Redesigning a minibinder against a STAS/SEC14 domain-containing protein

The starting design was a 63-residue minibinder that laid a pair of strands and a helix against its target, a STAS/SEC14 domain-containing protein from Chloroflexota. All structures and binding effects described here were computed rather than measured.

Target sequence: MTGEIDVPTIRTAILEAGKVIPEHQCNRIIGDFRETTLLMGTMDILHLYEFWIQTLKTNKVNQHESKRAIYINPDQKNREKFRFFETIAVNRNSRVKIFYEFDQAEEWIGK

Starting binder: MERERRRERRERLRERMEEMAERLRERLRENGDEGGAVAVLLYDPEEKIIHLRFVPAQSKEKQ

Modelled complex:
Amino acid sequence: MTGEIDVPTIRTAILEAGKVIPEHQCNRIIGDFRETTLLMGTMDILHLYEFWIQTLKTNKVNQHESKRAIYINPDQKNREKFRFFETIAVNRNSRVKIFYEFDQAEEWIGK
Amino acid sequence: MERERRRERRERLRERMEEMAERLRERLRENGDEGGAVAVLLYDPEEKIIHLRFVPAQSKEKQ
């Protein structure tokens, strides 16, 4: 079963998250990407990060208080793209972390 | 006991997300949309966490 995800699909998810966060006053997101395949290149990942930051700003969400856990399999297809996104975010002081166990993601996100 | 409670909550969350995914798939079929994947976002008020999952527009079998 393949969940192929392209750039427009993720941009739409980012826009929706930007509405859901203030709606519930919650900036803690766990994303389950275990059944996904990323159809995008390295530059697309950078631009998606920038779009995420812009969307948070537009919705007046403090990016340093926002947490996002990325839940993937240890043998995840396109694992290096998820790690690249994590590296971009960490280098820019965003709270993003990859997890291979849901319980660990849940514990981290609730802090 | 805490481990068992977390497992049950996770199962309920999975069921709710699958229900939302099925409703979204049904709407996409009615409108003739059929490619790609869509994002489902569900707020868990008990844990105060937003859950995001991408589901295919086509039907999906439970694991």
């Amino acid at each position: 079963m393949t969940g192929e995800i392209d750039v427009p699909t993720i941009r739409t998810a980012i826009l929706e998250a930007g509405k859901v966060i203030p709606e519930h006053q919650c900036n803690r997101i766990i994303g389950d990407f275990r059944e996904t395949t990323l159809l995008m290149g390295t530059m697309d990942i950078l631009h998606l990060y920038e779009f995420w930051i812009q969307t948070l700003k537009t919705n007046k969400v403090n990016q340093h208080e926002s947490k996002r856990a990325i839940y993937i399999n240890p043998d995840q297809k396109n694992r290096e793209k998820f790690r690249f996104f994590e590296t971009i975010a960490v280098n820019r002081n965003s709270r993003v972390k990859i997890f291979y166990e849901f319980d660990q993601a849940e514990e981290w996100i609730g802090k | 006991m805490e481990r068992e409670r977390r497992r049950e909550r996770r199962e309920r969350l999975r069921e709710r997300m699958e229900e939302m995914a099925e409703r979204l798939r049904e709407r996409l079929r009615e409108n003739g949309d059929e490619g790609g994947a869509v994002a489902v976002l569900l707020y868990d008020p008990e844990e105060k966490i937003i859950h995001l999952r991408f589901v295919p527009a086509q039907s999906k079998e439970k694991q």

The binder's second strand paired with a target strand, with backbone hydrogen bonds from I50 and L52 to target R28, I30 and D32. Its first strand lay along the target helix bearing A13, E16 and H24. From the binder's helix, R9 and R10 formed salt bridges with target E106 and D103. Each candidate made replacements in the current lead, initially this design.

Candidate 1 combined R9Y, A37V and Y43E and was predicted to bind worse. Y9 lost the salt bridge to target E106. On the first strand, V37 settled against target G3, E4 and I5, while E43 gave up target C26, touched V20 and hydrogen-bonded to H24. The cost could not be assigned to any one replacement.

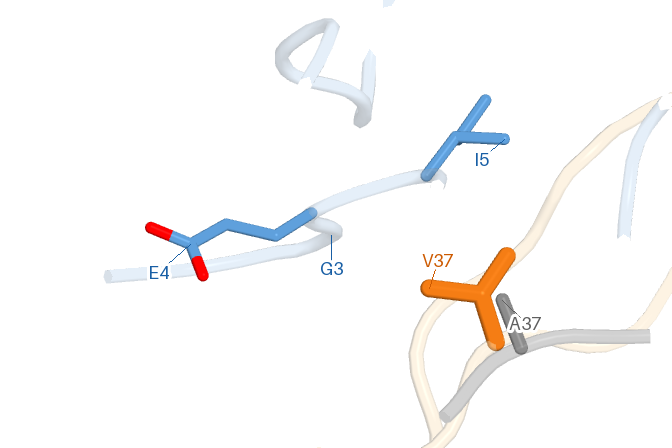
A37V beside target G3, E4 and I5, with the old side chain gray, the new one orange and target residues blue. Only one of the repeated predictions is pictured each time, with dashes for its possible hydrogen bonds; the text goes by what most predictions agree on, which may be fewer bonds.

Candidate 2, A39Y, was predicted to strengthen binding. This first-strand alanine had reached only target A13, whereas tyrosine spread across T12, A13 and E16 and hydrogen-bonded to E16. The ring probably helped by covering more of the helix while offering its hydroxyl to the carboxylate. Binder G36 and A37 also gained backbone bonds to target G3 and E4, though binder R9 lost its salt bridge. This became the current lead.

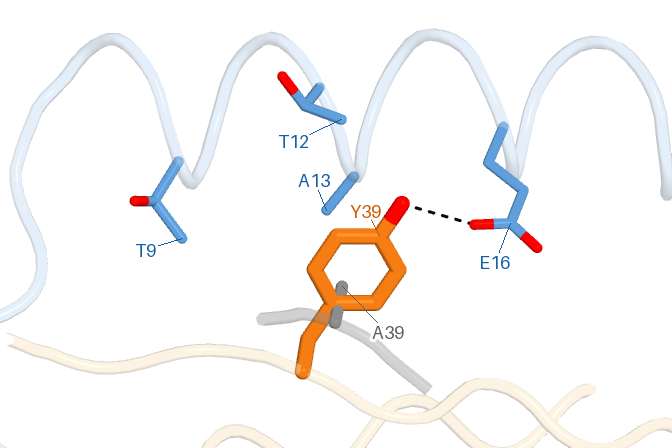
A39Y with target T9, T12, A13 and E16.

Candidate 3 paired L13F with Y43D and was computed to be unfavorable. Helix position 13 had no lasting target contact with either side chain. Binder Y43 had rested on target H24 and C26, and aspartate kept only H24, adding a hydrogen bond. A short acid may be a poor substitute for the ring's broad surface, although L13F could have contributed.

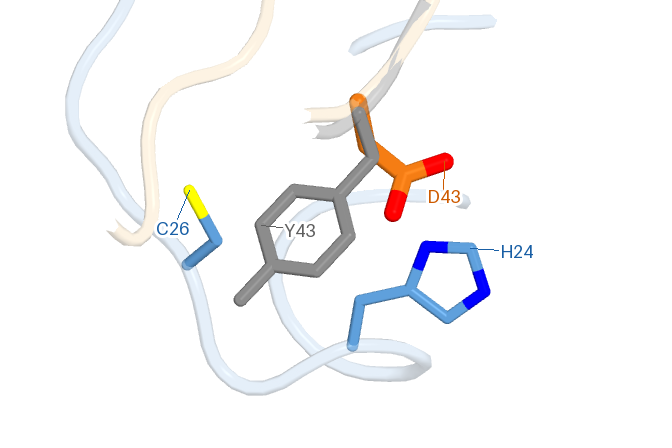
Y43D with target H24 and C26.

With I50K and R53F, both on the second strand, candidate 4 was far less likely to bind, by the model. It could not be placed reliably on the target. Binder I50 had occupied a hydrophobic patch of target V20, I21, C26 and I29, and binder R53 had formed salt bridges with target D32 and E35. Burying a charge and removing those bridges were both plausible causes.

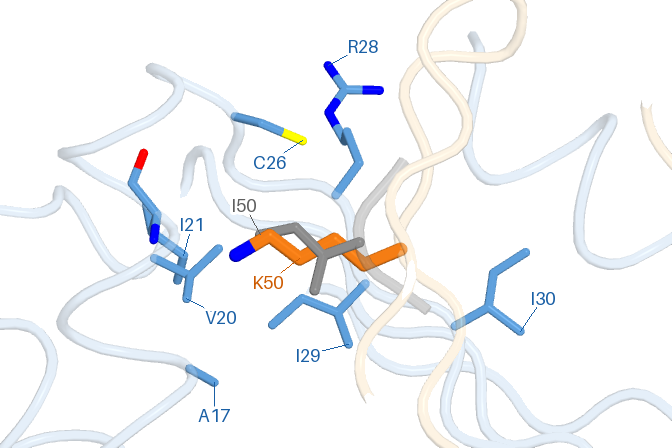
I50K laid onto the earlier design's pose, near target V20, I21, C26 and I29.

Candidate 5, E47M, left predicted binding about the same. The binder's loop glutamate had been close to the like charge of target E106, and methionine made contact with that residue instead. Removing the repulsion brought no clear gain, perhaps because water already screened it, and the candidate was set aside.

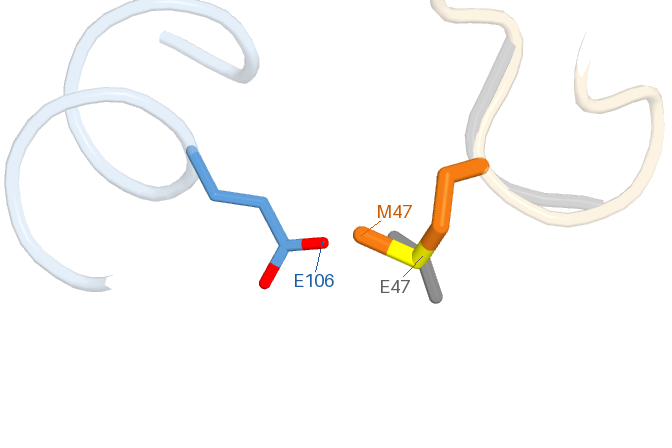
E47M beside target E106.

Candidate 6, V55G, was computed to be roughly neutral. This second-strand position only grazed target E35 and T36 before and after, so the valine probably added little. Binder P56 lost contact with target G3 and E35, while binder Y39 gained a hydrogen bond to the backbone of target T12. The current lead stood.

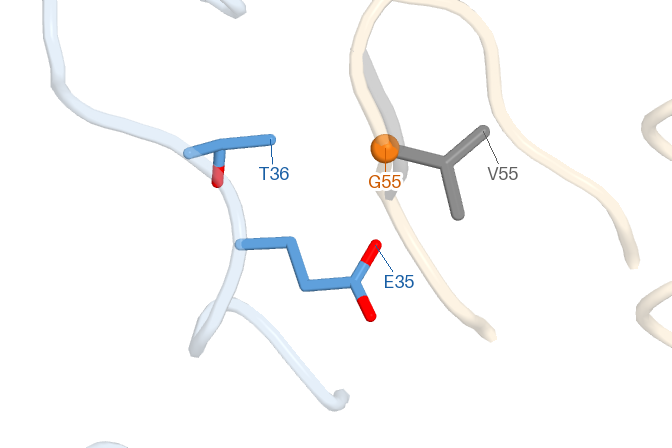
V55G with target E35 and T36.

Candidate 7 carried R25K and A37P and was predicted to bind about as well as the current lead, which was kept. Lysine preserved the helix's salt bridge to target E35. Proline, which has no backbone amide hydrogen, lost alanine's contacts with target G3, E4 and I5, and the bond from binder G36 to target G3 went too. Binder V38 gained contact with target T9. The hold on the target's N-terminal loop thus appeared dispensable.

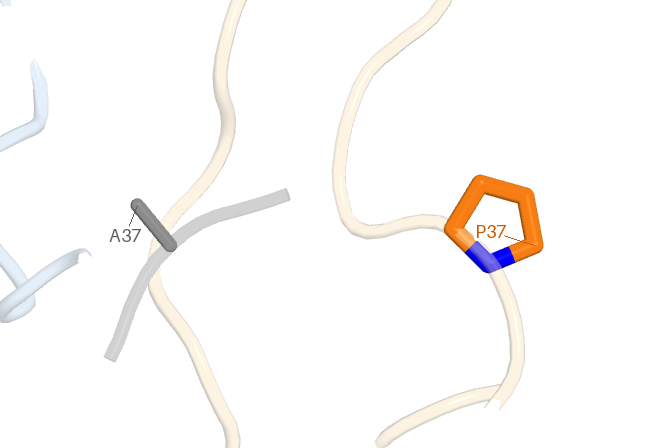
A37P with the old binder laid onto the new pose and no target residue near enough to draw.

Candidate 8, L41D with I49V, was predicted to bind far worse, and no dependable binding arrangement emerged. On the first strand, L41 had covered target E16, A17 and V20, and on the second, I49 had touched target I30 and I109. Aspartate would bring a negative charge to a largely nonpolar spot beside a glutamate. That seems more disruptive than shortening isoleucine to valine, but neither was tried alone.

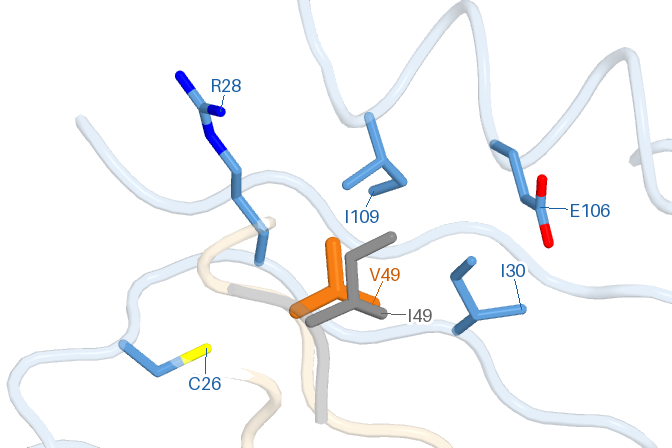
I49V with target R28, I30, E106 and I109.

In candidate 9, K48P made no appreciable difference to predicted binding and was not kept. Lysine and proline alike only brushed target C26 and R28, suggesting that this side chain at the start of the second strand did little at the interface.

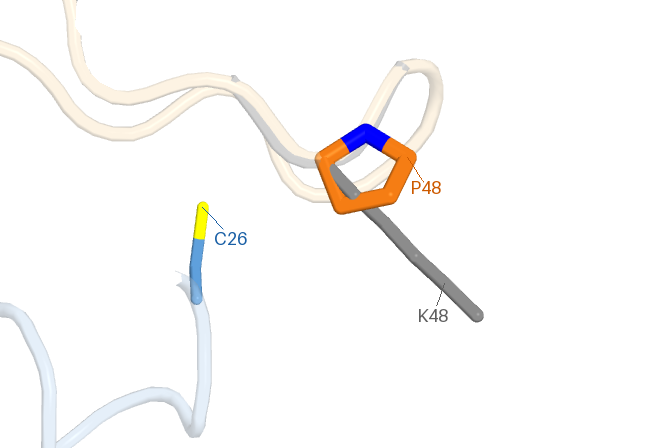
K48P beside target C26.

Candidate 10 brought together L13I, E34T and E47M and was about as likely to bind, by the model. Neither I13 in the binder's helix nor T34 in its loop held a target contact, and M47 again met target E106. The current lead remained the A39Y design.

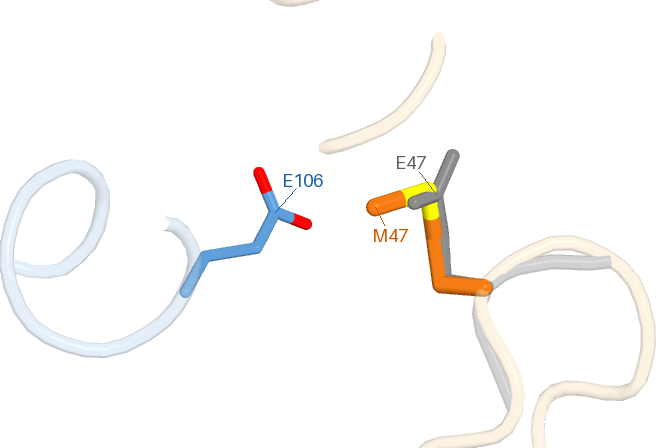
E47M in candidate 10, with target E106.

Candidate 11 brought together N31R, V38I and E47M and was predicted to bind better. Binder M47 lay against target E106 as before, but that replacement had been neutral alone. Neither R31 in the binder's helix nor I38 on its first strand touched the target consistently, so the contacts did not explain the gain. All three replacements were carried forward.

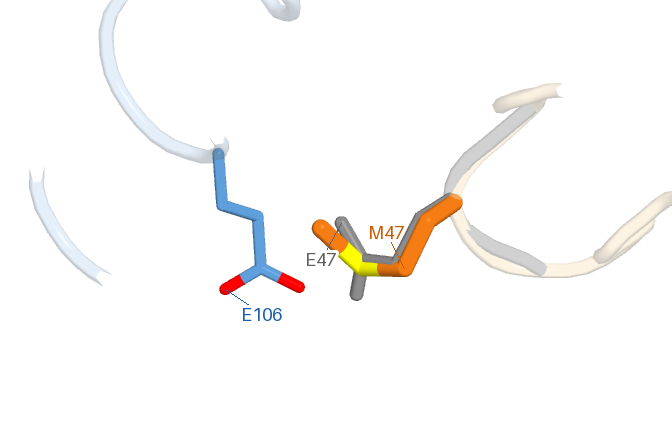
E47M in candidate 11, with target E106.

In candidate 12, I50K and V55I were predicted to weaken binding greatly, leaving the binder's placement uncertain. Binder V55 had been marginal to the interface and had tolerated glycine. Suspicion therefore fell on I50K, shared with candidate 4, which would force a charge among target V20, I21, C26 and I29.

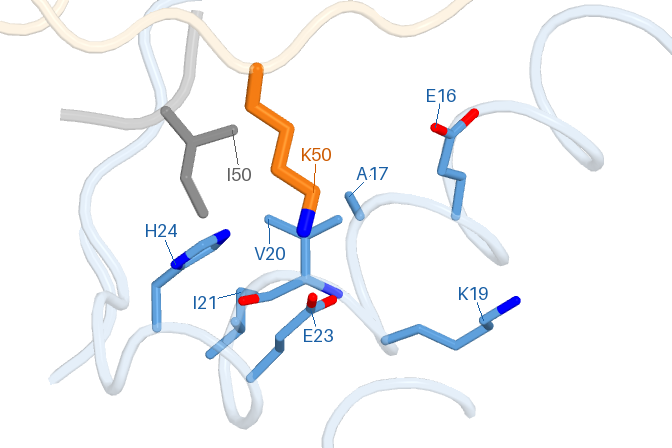
I50K laid onto the earlier design's pose, near target A17, V20, I21 and H24.

Candidate 13, R6Q with E34T, was computed to be favorable. In the binder's helix, R6 had only skimmed target E106, and neither Q6 nor the loop's T34 made a lasting contact. Nearby, binder R10 gained packing against target D103. A better-seated helix is one possible explanation, but the evidence was thin and neither replacement was isolated. Both joined the current lead.

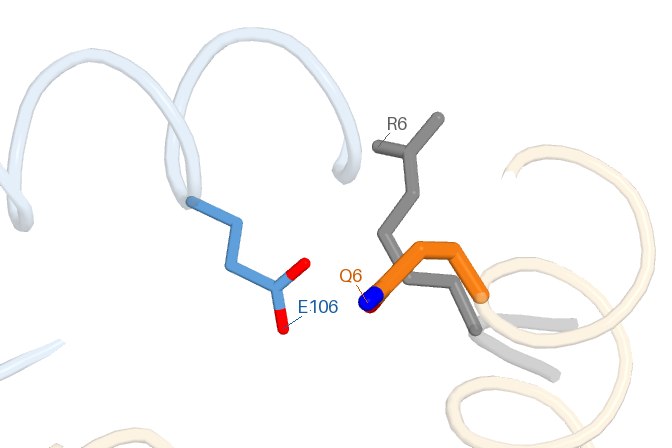
R6Q beside target E106.

Candidate 14, A37L, was predicted to weaken binding. Leucine touched target G3, E4, I5 and T36 but lost alanine's backbone bond to E4. Binder F54 shifted from target I10 to T36, and binder P56 left target G3. Since the proline variant had lost the same backbone bond without penalty, extra bulk disturbing the neighbors seems the likelier cause, which also fits the candidate containing A37V.

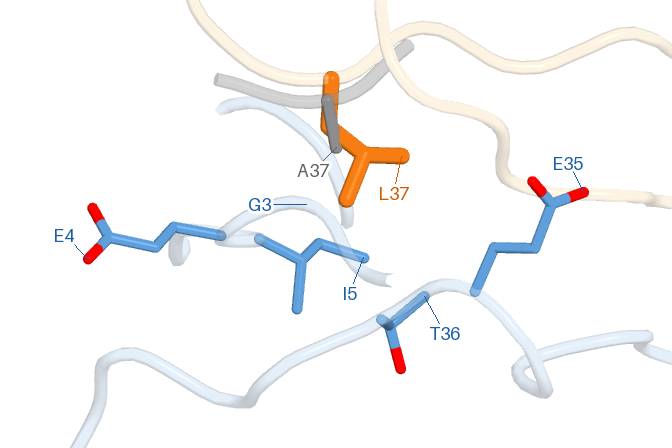
A37L with target G3, E4, I5, E35 and T36.

Candidate 15 combined Y39L and Y43F and was much less likely to bind, by the model. The binder adopted a different pose, with its first strand taking over the backbone pairing: L39 bonded to target R28 and I30, and F43 to target D32. The tyrosines' contacts, including the hydrogen bond to target E16, were gone. They may have helped fix which strand paired with the target, though their separate roles remained unresolved.

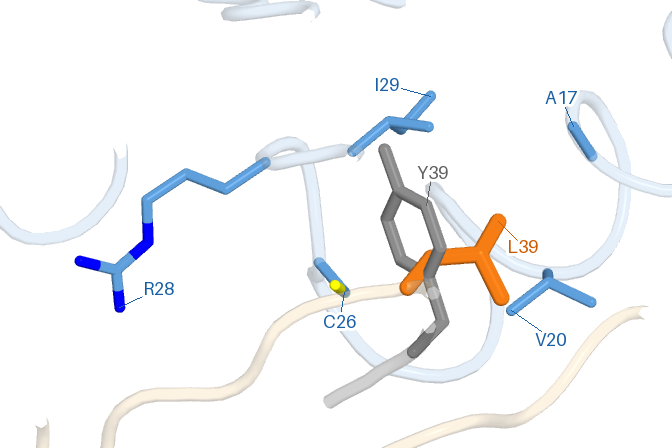
Y39L with the old binder laid onto the new pose, near target A17, V20, R28 and I29.

For candidate 16, L52V, predicted binding was essentially unchanged, and the current lead stayed. Valine kept the second strand's backbone bonds to target I30 and D32 but no longer reached A13. Binder R10 also lost its salt bridge to target D103. The backbone seemed to matter most at position 52, and valine is well suited to strands.

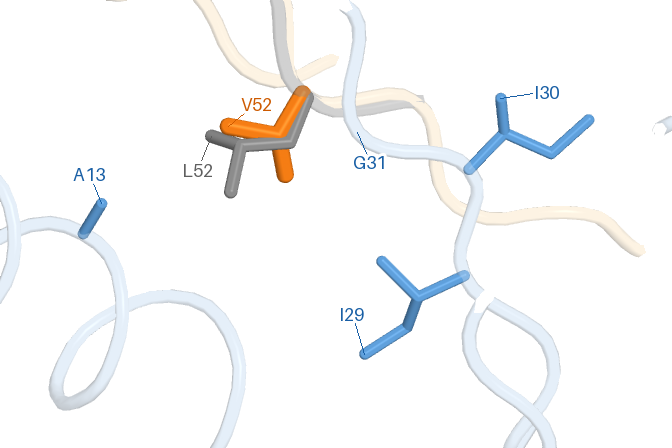
L52V with target A13, I29, I30 and G31.

Candidate 17, carrying R10S, Y39F and I49L, was predicted to bind worse. Serine lost the helix's salt bridges from position 10 to target D103 and E106 and scarcely reached F102. Phenylalanine kept tyrosine's packing but lacked the hydroxyl that bonded to target E16. Leucine retained target I30 while trading I109 for R28. Any of these losses could have contributed.

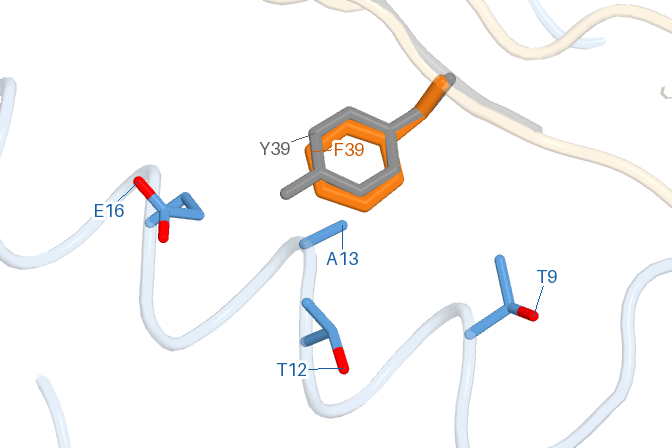
Y39F with target T9, T12, A13 and E16.

Candidate 18 made the replacements Y43F, I49E and I50E and was computed to be highly unfavorable. No trustworthy pose was found. The glutamates put adjacent negative charges where the binder's isoleucines had met nonpolar target residues, including V20, I29, I30 and I109. Stripping water from those charges probably cost more than losing the hydroxyl of binder Y43, though the effects were not separated.

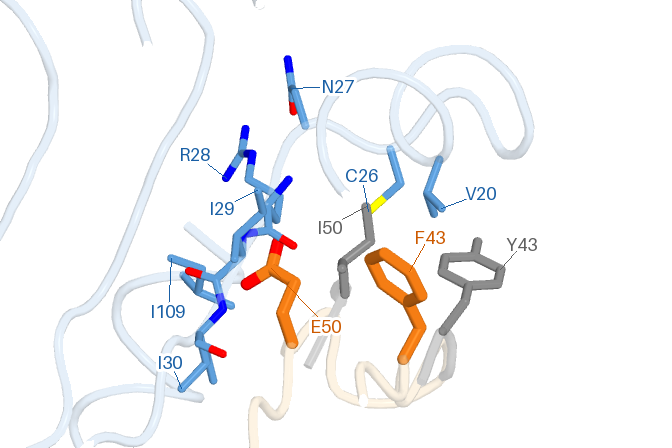
I50E and Y43F laid onto the earlier design's pose, near target V20, C26, I29 and I30.

The best design overall was candidate 13, which carried R6Q, N31R, E34T, V38I, A39Y and E47M. It was predicted to bind far better than the starting design, and its interface was modelled with confidence.

Final binder: MERERQRERRERLRERMEEMAERLRERLRERGDTGGAIYVLLYDPEMKIIHLRFVPAQSKEKQ

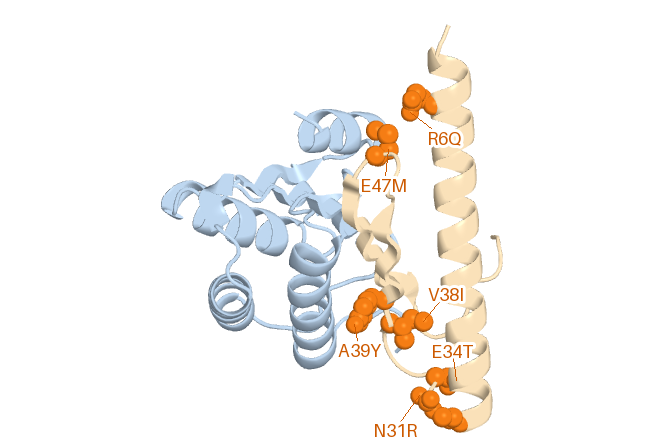
The whole final complex, with the target pale blue, the binder pale orange and side chains that differ from the start as orange spheres.

Against this target, the predictions favor a binder strand that pairs with the backbone of target R28, I30 and D32, surrounded by hydrophobic side chains at binder positions 41, 49 and 50. They favor tyrosine at 39, the only replacement predicted to help on its own, to cover target T12 and A13 and hydrogen-bond to E16. They also favor keeping binder Y43 against target H24 and C26, and arginines at 10 and 53 facing the target's acidic D103, E106, D32 and E35. Binder F54 sat among target I5, I10 and F33 but was never varied.

The predictions argue against charges at binder positions 41, 49 and 50, acids at 43, added bulk at 37, and replacing both interface tyrosines together. Apart from A37L, those warnings rest on combined replacements. Binder positions 47, 48, 52 and 55 each tolerated the single replacement tried there and appear to offer more freedom.